The starting design is a 64-residue minibinder that lays two helices against its target, a GINS subunit domain-containing protein from the TACK group.

Target: MDKNKSNSEIELLKRLVKFQLVEVVTNVNLDPIKTATFSLDRKIRDSKIKVPLWLAEELLKDGKVRVSESLFSWLNQVLWKEKAKFDKKGASISKQDDKFYPNIFLIEAALKYDKTLGFDENTITNVKNLIRLIINKRVEAIVRMAESGDTRLFDKLTPEEKVLYKNIRNILENWMEFTGVEEL

Starting design: MSESTRKLRERLQELYDEVAADVEELREEQRRSGRPDPTAEMLIDIMERLLREMEEDMIEIERN

The predicted pose of the binder on its target:
């Protein structure tokens, strides 16, 4: 498949996620920053703050913030919810809110940059494998929905996943038109 | 303007350039297709608004 159409919408989704607010904890005092798209008041060390993911990534790289333990607790809760669905017929999934992908990307950034985690290599590998499992199972359900046209699970998809669904559906419809089966 | 503020301005400029390039790529795809795509139209509208907001952000950062 050519990269042009599907990749362009997905690339824009990747940019949109960078502007979603995520929670981090300060390691140092932060000077105030005030802009049209976000505002950060003066914060003392060990304060919880909500900033765009792109800023969280930069602050993580500089060692100025860390992720909280609640982020990994959230990941475990997601896994438990999804495990109950993984074993069901039809590759069922749980409803996820609009912070699902921002939080996943924040975890990935923390695994790379947050020196305060203290995770050994086995723990890092295990977290990566949990993320891979959750994402792969959700993709499996999205592909099945796109194949069948069954939309019972559509409301459980995140906004990003709805874009993926529509792109897969469009590609499959174009293929079915190519085969001519729609005319039979 | 402080060094940390300068770095943030530079990072925001990089994001702006990346978003602008991706918007243009999607616009080119829509032109080649000639077929209406409501999802692409919605994404372009959202991202062009974001680009304008990012321009304002960079102006505000420079004023401080």
């Amino acid at each position: 498949m050519d990269k042009n159409k599907s990749n362009s919408e997905i690339e824009l989704l990747k940019r949109l996620v960078k502007f979603q607010l995520v929670e981090v904890v300060t390691n140092v005092n932060l000077d105030p920053i005030k802009t049209a798209t976000f505002s950060l008041d003066r914060k003392i060390r060990d304060s919880k703050i909500k900033v765009p993911l792109w800023l969280a990534e930069e602050l993580l790289k500089d060692g100025k913030v860390r992720v909280s333990e609640s982020l990994f607790s959230w990941l475990n809760q997601v896994l438990w919810k999804e495990k109950a669905k993984f074993d069901k017929k039809g590759a069922s999934i749980s409803k996820q809110d609009d912070k699902f992908y921002p939080n996943i990307f924040l975890i990935e950034a923390a695994l790379k940059y947050d020196k305060t985690l203290g995770f050994d290599e086995n723990t890092i590998t295990n977290v990566k494998n949990l993320i891979r499992l959750i994402i792969n199972k959700r993709v499996e359900a999205i592909v099945r929905m796109a194949e069948s046209g069954d939309t019972r699970l559509f409301d459980k998809l995140t906004p990003e996943e709805k874009v993926l669904y529509k792109n897969i559906r469009n590609i499959l419809e174009n293929w079915m038109e190519f085969t001519g089966v729609e005319e039979l | 303007m402080s060094e940390s503020t300068r770095k943030l301005r530079e990072r925001l400029q990089e994001l702006y350039d990346e978003v602008a390039a991706d918007v243009e790529e999607l616009r080119e795809e829509q032109r080649r297709s000639g077929r209406p795509d409501p999802t692409a139209e919605m994404l372009i509208d959202i991202m062009e608004r974001l680009l304008r907001e990012m321009e304002e952000d960079m102006i505000e950062i420079e004023r401080n």

The binder's first helix runs from target W54 and E58, past F19 and R15, to L12 and S8. Its second returns along target E9, L16 and F19 to the target's T35–T37 loop. All structures and binding effects here come from evaluating computer-generated interfaces, not from measurement. Below, residues belong to the binder unless marked as the target's.

## Candidate 1

What does E56A/N64Q do near the binder's C-terminus?

Prediction: The modelled interface improves, and this becomes the current lead. Alanine gives up most of the packing against target A36, while glutamine, one carbon longer than asparagine, turns a glancing contact with target K34 into a hydrogen bond to its backbone. That reach may help, but neither mutation is tested alone.

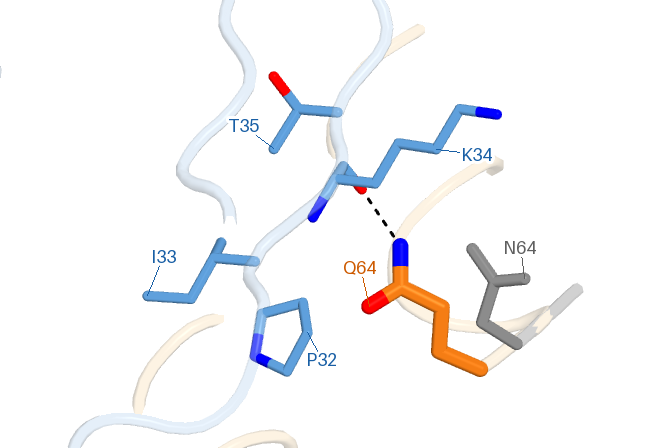
N64Q beside target I33, K34 and T35, with the old side chain gray, the new one orange and target residues blue. Each close-up shows one of several predicted models, with close polar atoms joined by dashes; the text goes by what most predictions agree on, which may be fewer bonds.

## Candidate 2

How does L43I fare in the second helix?

Prediction: It is a poorer predicted binder than the current lead. Leucine rests against target E9; isoleucine also reaches target L12 and V163, while T39 loses its contact with that valine. Branching close to the backbone may disturb the local fit.

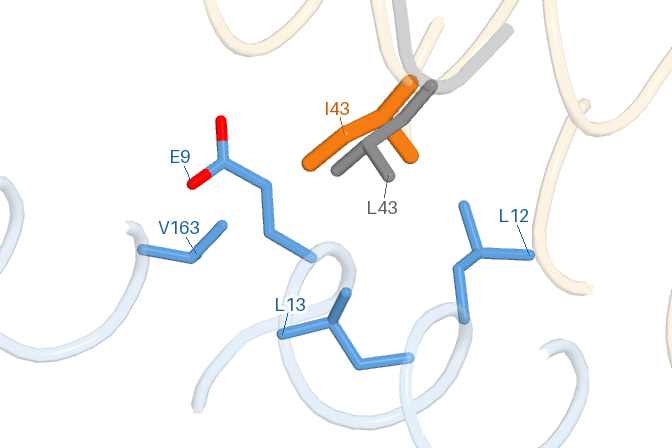
L43I among target E9, L12, L13 and V163.

## Candidate 3

What follows from L26I/A56E, one mutation in each helix?

Prediction: Predicted affinity falls sharply. L26 lies against target S8, E9 and L12 in the current lead, but the variant cannot be placed reliably. Since A56E merely restores a starting residue, the differently branched isoleucine is the likelier cause.

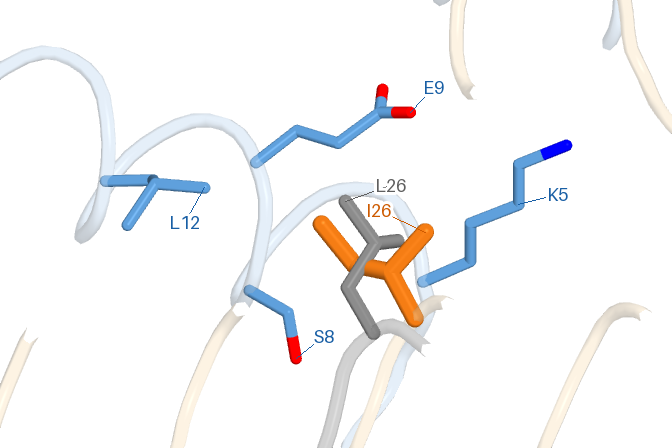
L26I near target K5, S8, E9 and L12.

## Candidate 4

What happens with E29D/Q30R, late in the first helix?

Prediction: The modelled interface deteriorates. The shorter aspartate keeps the hydrogen bond to target S8 but loses the one to the backbone of target K5. Q30 grazes that lysine, whereas arginine finds no stable partner, and T39 parts from target V163. Either mutation could be responsible.

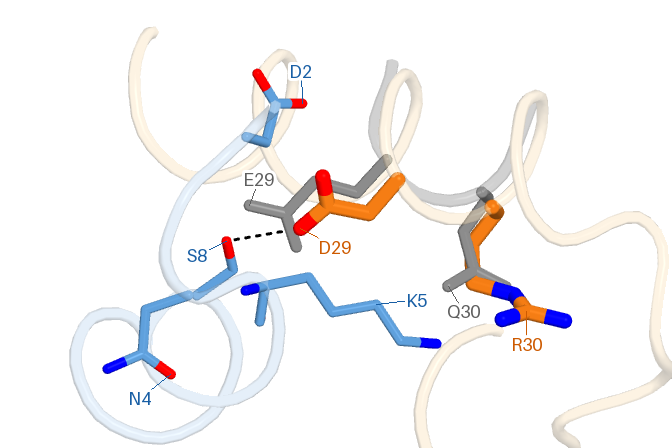
E29D/Q30R alongside target D2, N4, K5 and S8.

## Candidate 5

How does the design respond to L15E/Q64M, in the first helix and the tail?

Prediction: It is far less likely to bind, by the model, and has no dependable placement. Glutamate puts a charge where leucine covers target W54, and methionine lacks the amide that lets glutamine's side chain donate a hydrogen bond. Both are plausible costs.

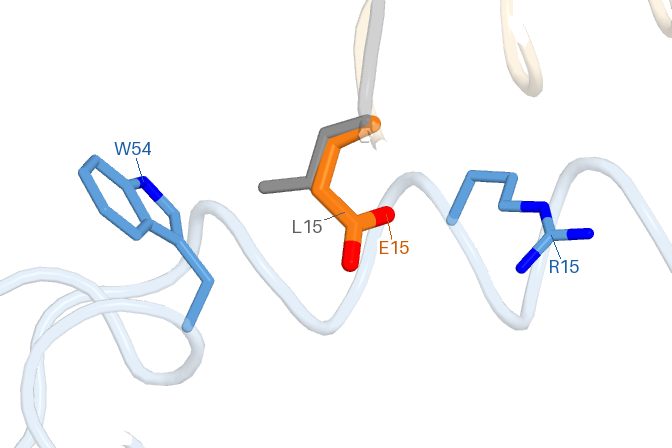
L15E, laid onto the earlier design's pose, with target R15 and W54.

## Candidate 6

What comes of shortening two C-terminal side chains with E60D/Q64S?

Prediction: Predicted affinity is essentially unchanged, so the current lead stays. Aspartate remains against target T35 and adds a hydrogen bond to the backbone of target A36, while serine loses the bond to target K34. The two effects may cancel.

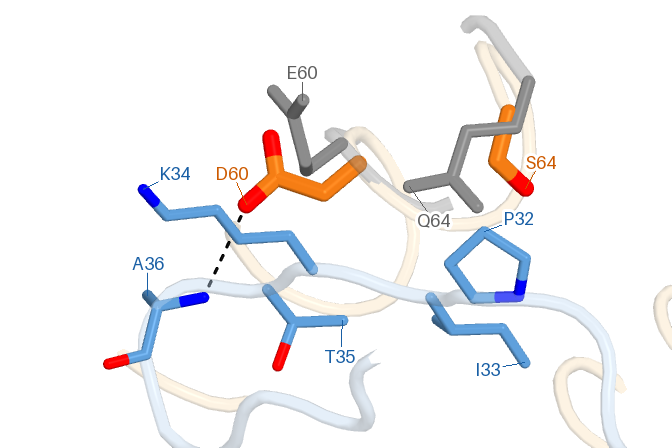
E60D/Q64S along the target loop from P32 to A36.

## Candidate 7

What does M47A do in the middle of the second helix?

Prediction: Predicted affinity rises greatly, and M47A joins the current lead. Methionine touches target L12, R15 and L16; alanine touches only the first. Although L26 loses target L12, V23 gains it, T39 meets target E9, and I46 meets target L16. Removing bulk probably lets the surrounding helices settle against the target.

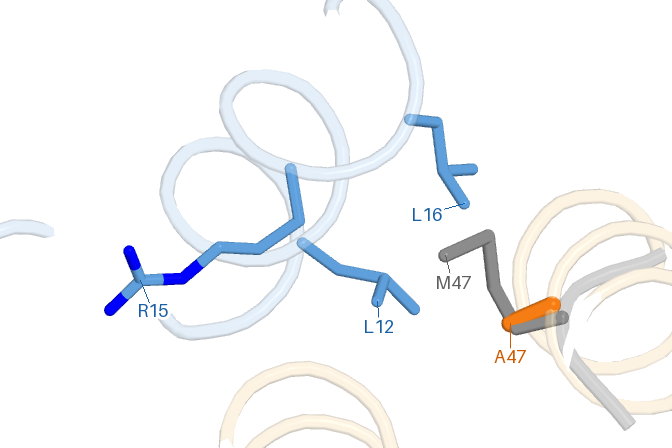
M47A facing target L12, R15 and L16.

## Candidate 8

How does L15E/L50V, replacing a leucine in each helix, compare?

Prediction: Predicted affinity decreases. Glutamate keeps leucine's contacts with target F19 and W54, and valine adds target L16 to its contact with target F19. Lost contacts therefore do not explain the result. A carboxylate between aromatic rings may be costly to shield from water, though valine could contribute too.

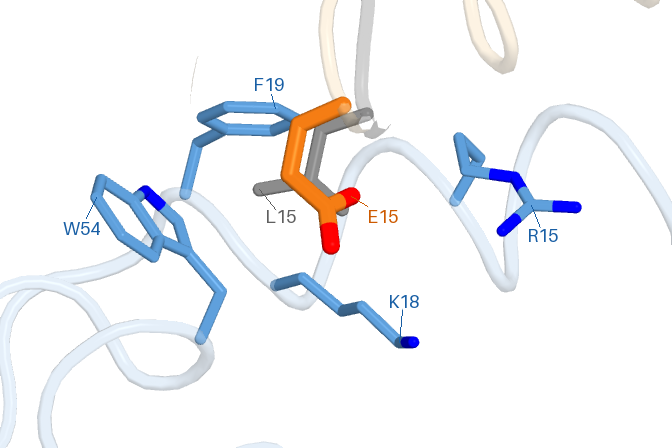
L15E amid target R15, K18, F19 and W54.

## Candidate 9

What is the effect of L12F/L26V in the first helix?

Prediction: This is a much poorer predicted binder. Phenylalanine stays on target W54, but neighbouring L8 shifts from that ring to target L55 and E58. Valine retains target S8 and E9 and adds target L12, while T39 loses target E9. Crowding at 12 or branching near the backbone at 26 could be responsible; the latter would echo L26I.

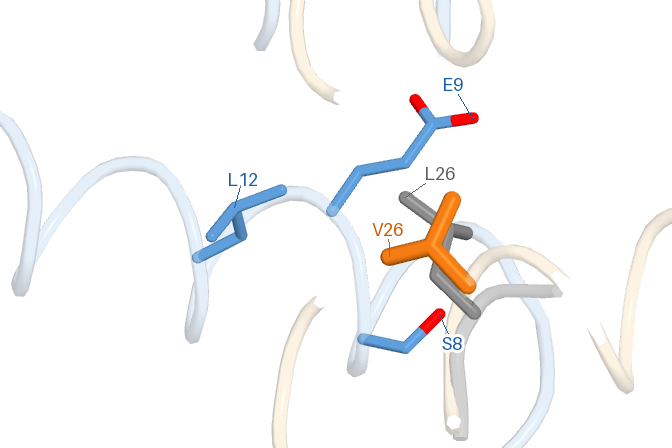
L26V next to target S8, E9 and L12.

## Candidate 10

What happens when D22S/V23A trims two neighbours in the first helix?

Prediction: The design is more likely to bind, by the model, and both mutations enter the current lead. D22 forms a salt bridge with target R15 but sits near the like-charged target E11. Serine gives up both interactions and hydrogen-bonds to the backbone of target L12, a residue that alanine still touches. E18 also loses its salt bridge to target R15. Less repulsion and a closer fit may outweigh those losses.

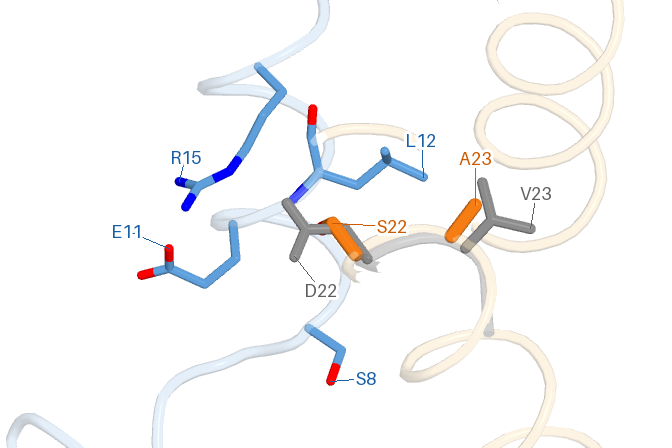
D22S/V23A opposite target S8, E11, L12 and R15.

## Candidate 11

How does A47I affect the second helix's fit?

Prediction: The modelled interface deteriorates badly. Isoleucine adds target L16 to alanine's contact with target L12, and E18 regains its salt bridge. However, S22 loses its hydrogen bond, A23 leaves target L12, and A40 stops packing against target E9. Like methionine, isoleucine seems to wedge the surfaces apart.

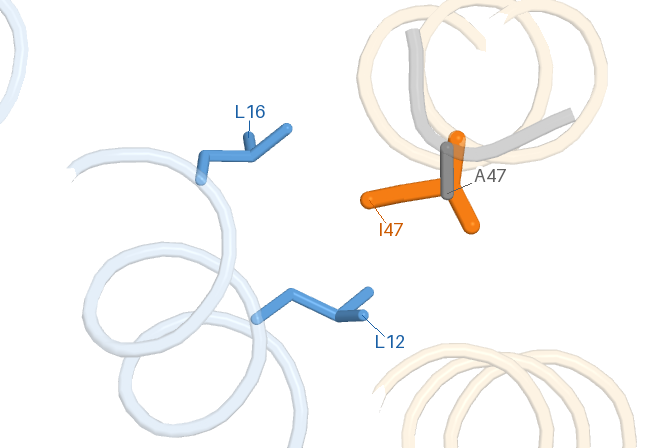
A47I with target L12 and L16.

## Candidate 12

What does L8M/S22P bring to the first helix?

Prediction: Predicted affinity falls. Methionine stays against target W54, as leucine does. Proline touches target E11 and L12 but lacks serine's hydrogen bond, and the second helix loses some contacts with target E9 and T35. Proline's tendency to distort helices is a reasonable explanation, though it is not isolated here.

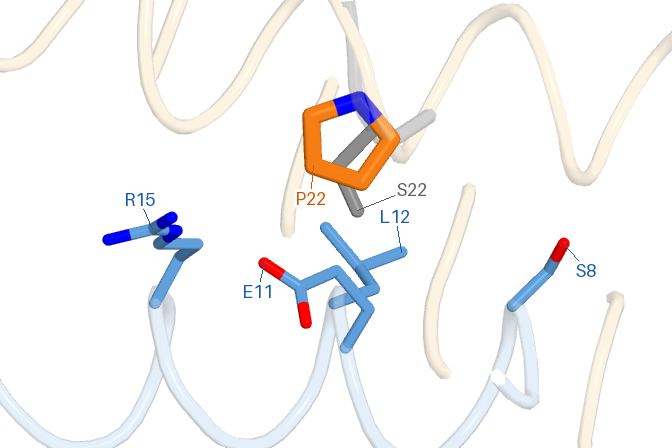
S22P near target S8, E11, L12 and R15.

## Candidate 13

What does D37N change in the loop between the helices?

Prediction: The modelled interface is about as good as before, and the mutation is not kept. Asparagine replaces a like-charge encounter with target E9 by a hydrogen bond. However, T39's packing and A40's backbone hydrogen bond to that glutamate disappear, perhaps offsetting the gain.

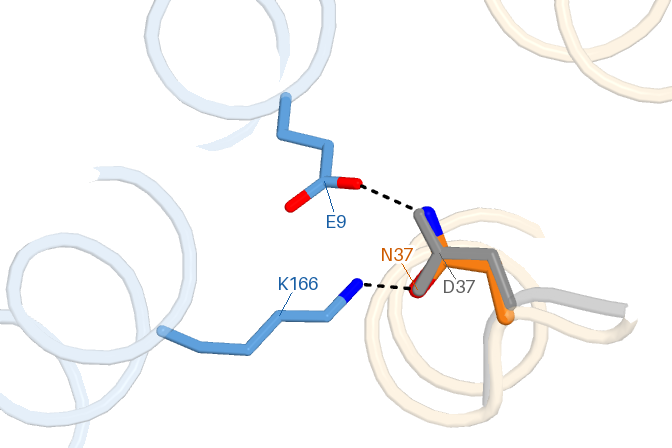
D37N beside target E9 and K166.

## Candidate 14

How does E25V/M54I, with a mutation in each helix, fare?

Prediction: Predicted affinity holds roughly level, leaving the current lead in place. Position 25 only brushes target S8 with either side chain, and isoleucine rests on target F19 as methionine does. Both hydrophobic shapes appear acceptable at 54.

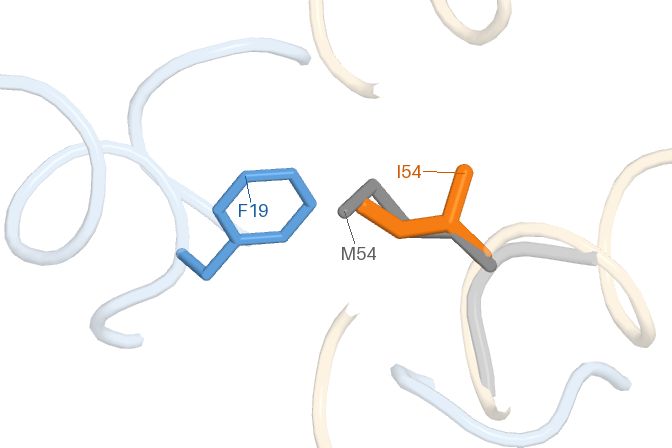
M54I against target F19.

## Candidate 15

What happens when D37N/M54I combines the loop and second-helix mutations?

Prediction: The design is about as likely to bind, by the model, and neither mutation is carried forward. Asparagine again hydrogen-bonds to target E9 while A40's backbone bond is lost, and isoleucine maintains the contact with target F19. This looks like an even exchange.

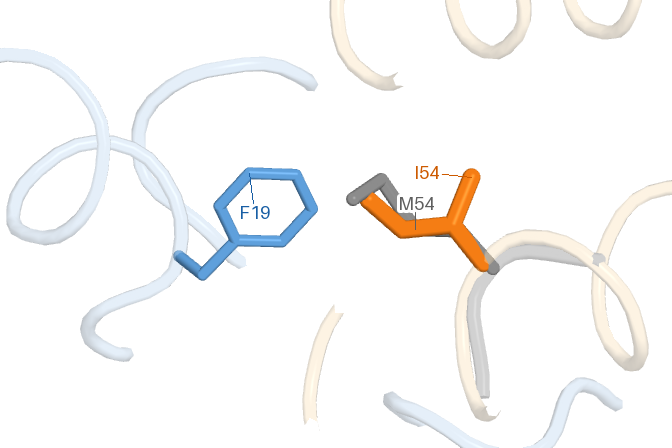
M54I and the ring of target F19.

## What the target wants

The best design overall is candidate 10, carrying D22S/V23A/M47A/E56A/N64Q. It is a far better predicted binder than the start, with a confidently modelled interface.

Final design: MSESTRKLRERLQELYDEVAASAEELREEQRRSGRPDPTAEMLIDIAERLLREMEADMIEIERQ

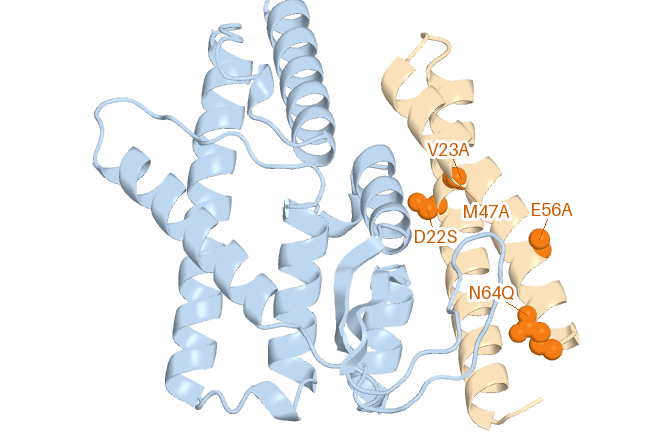
The final complex, with the target pale blue, the binder pale orange and side chains that differ from the start as orange spheres.

The predictions favor hydrophobic cover for two target rings: L8, L12 and L15 on target W54, and L15, L50 and M54 on target F19, with isoleucine also tolerated at 54. Polar contacts flank this patch. R11 pairs with target E58, E29 hydrogen-bonds to target S8, and D57 and Q64 bond to the target's K34–T37 loop, although R11 and D57 are never varied.

Around target L12, the predictions favor small side chains: most clearly alanine at 47, and also serine and alanine together at 22 and 23. They argue against bulk at 47 and isoleucine at 43. Less certainly, because the evidence comes from paired mutations, they disfavor glutamate at 15, proline at 22, isoleucine or valine at 26, and a shorter acid at 29.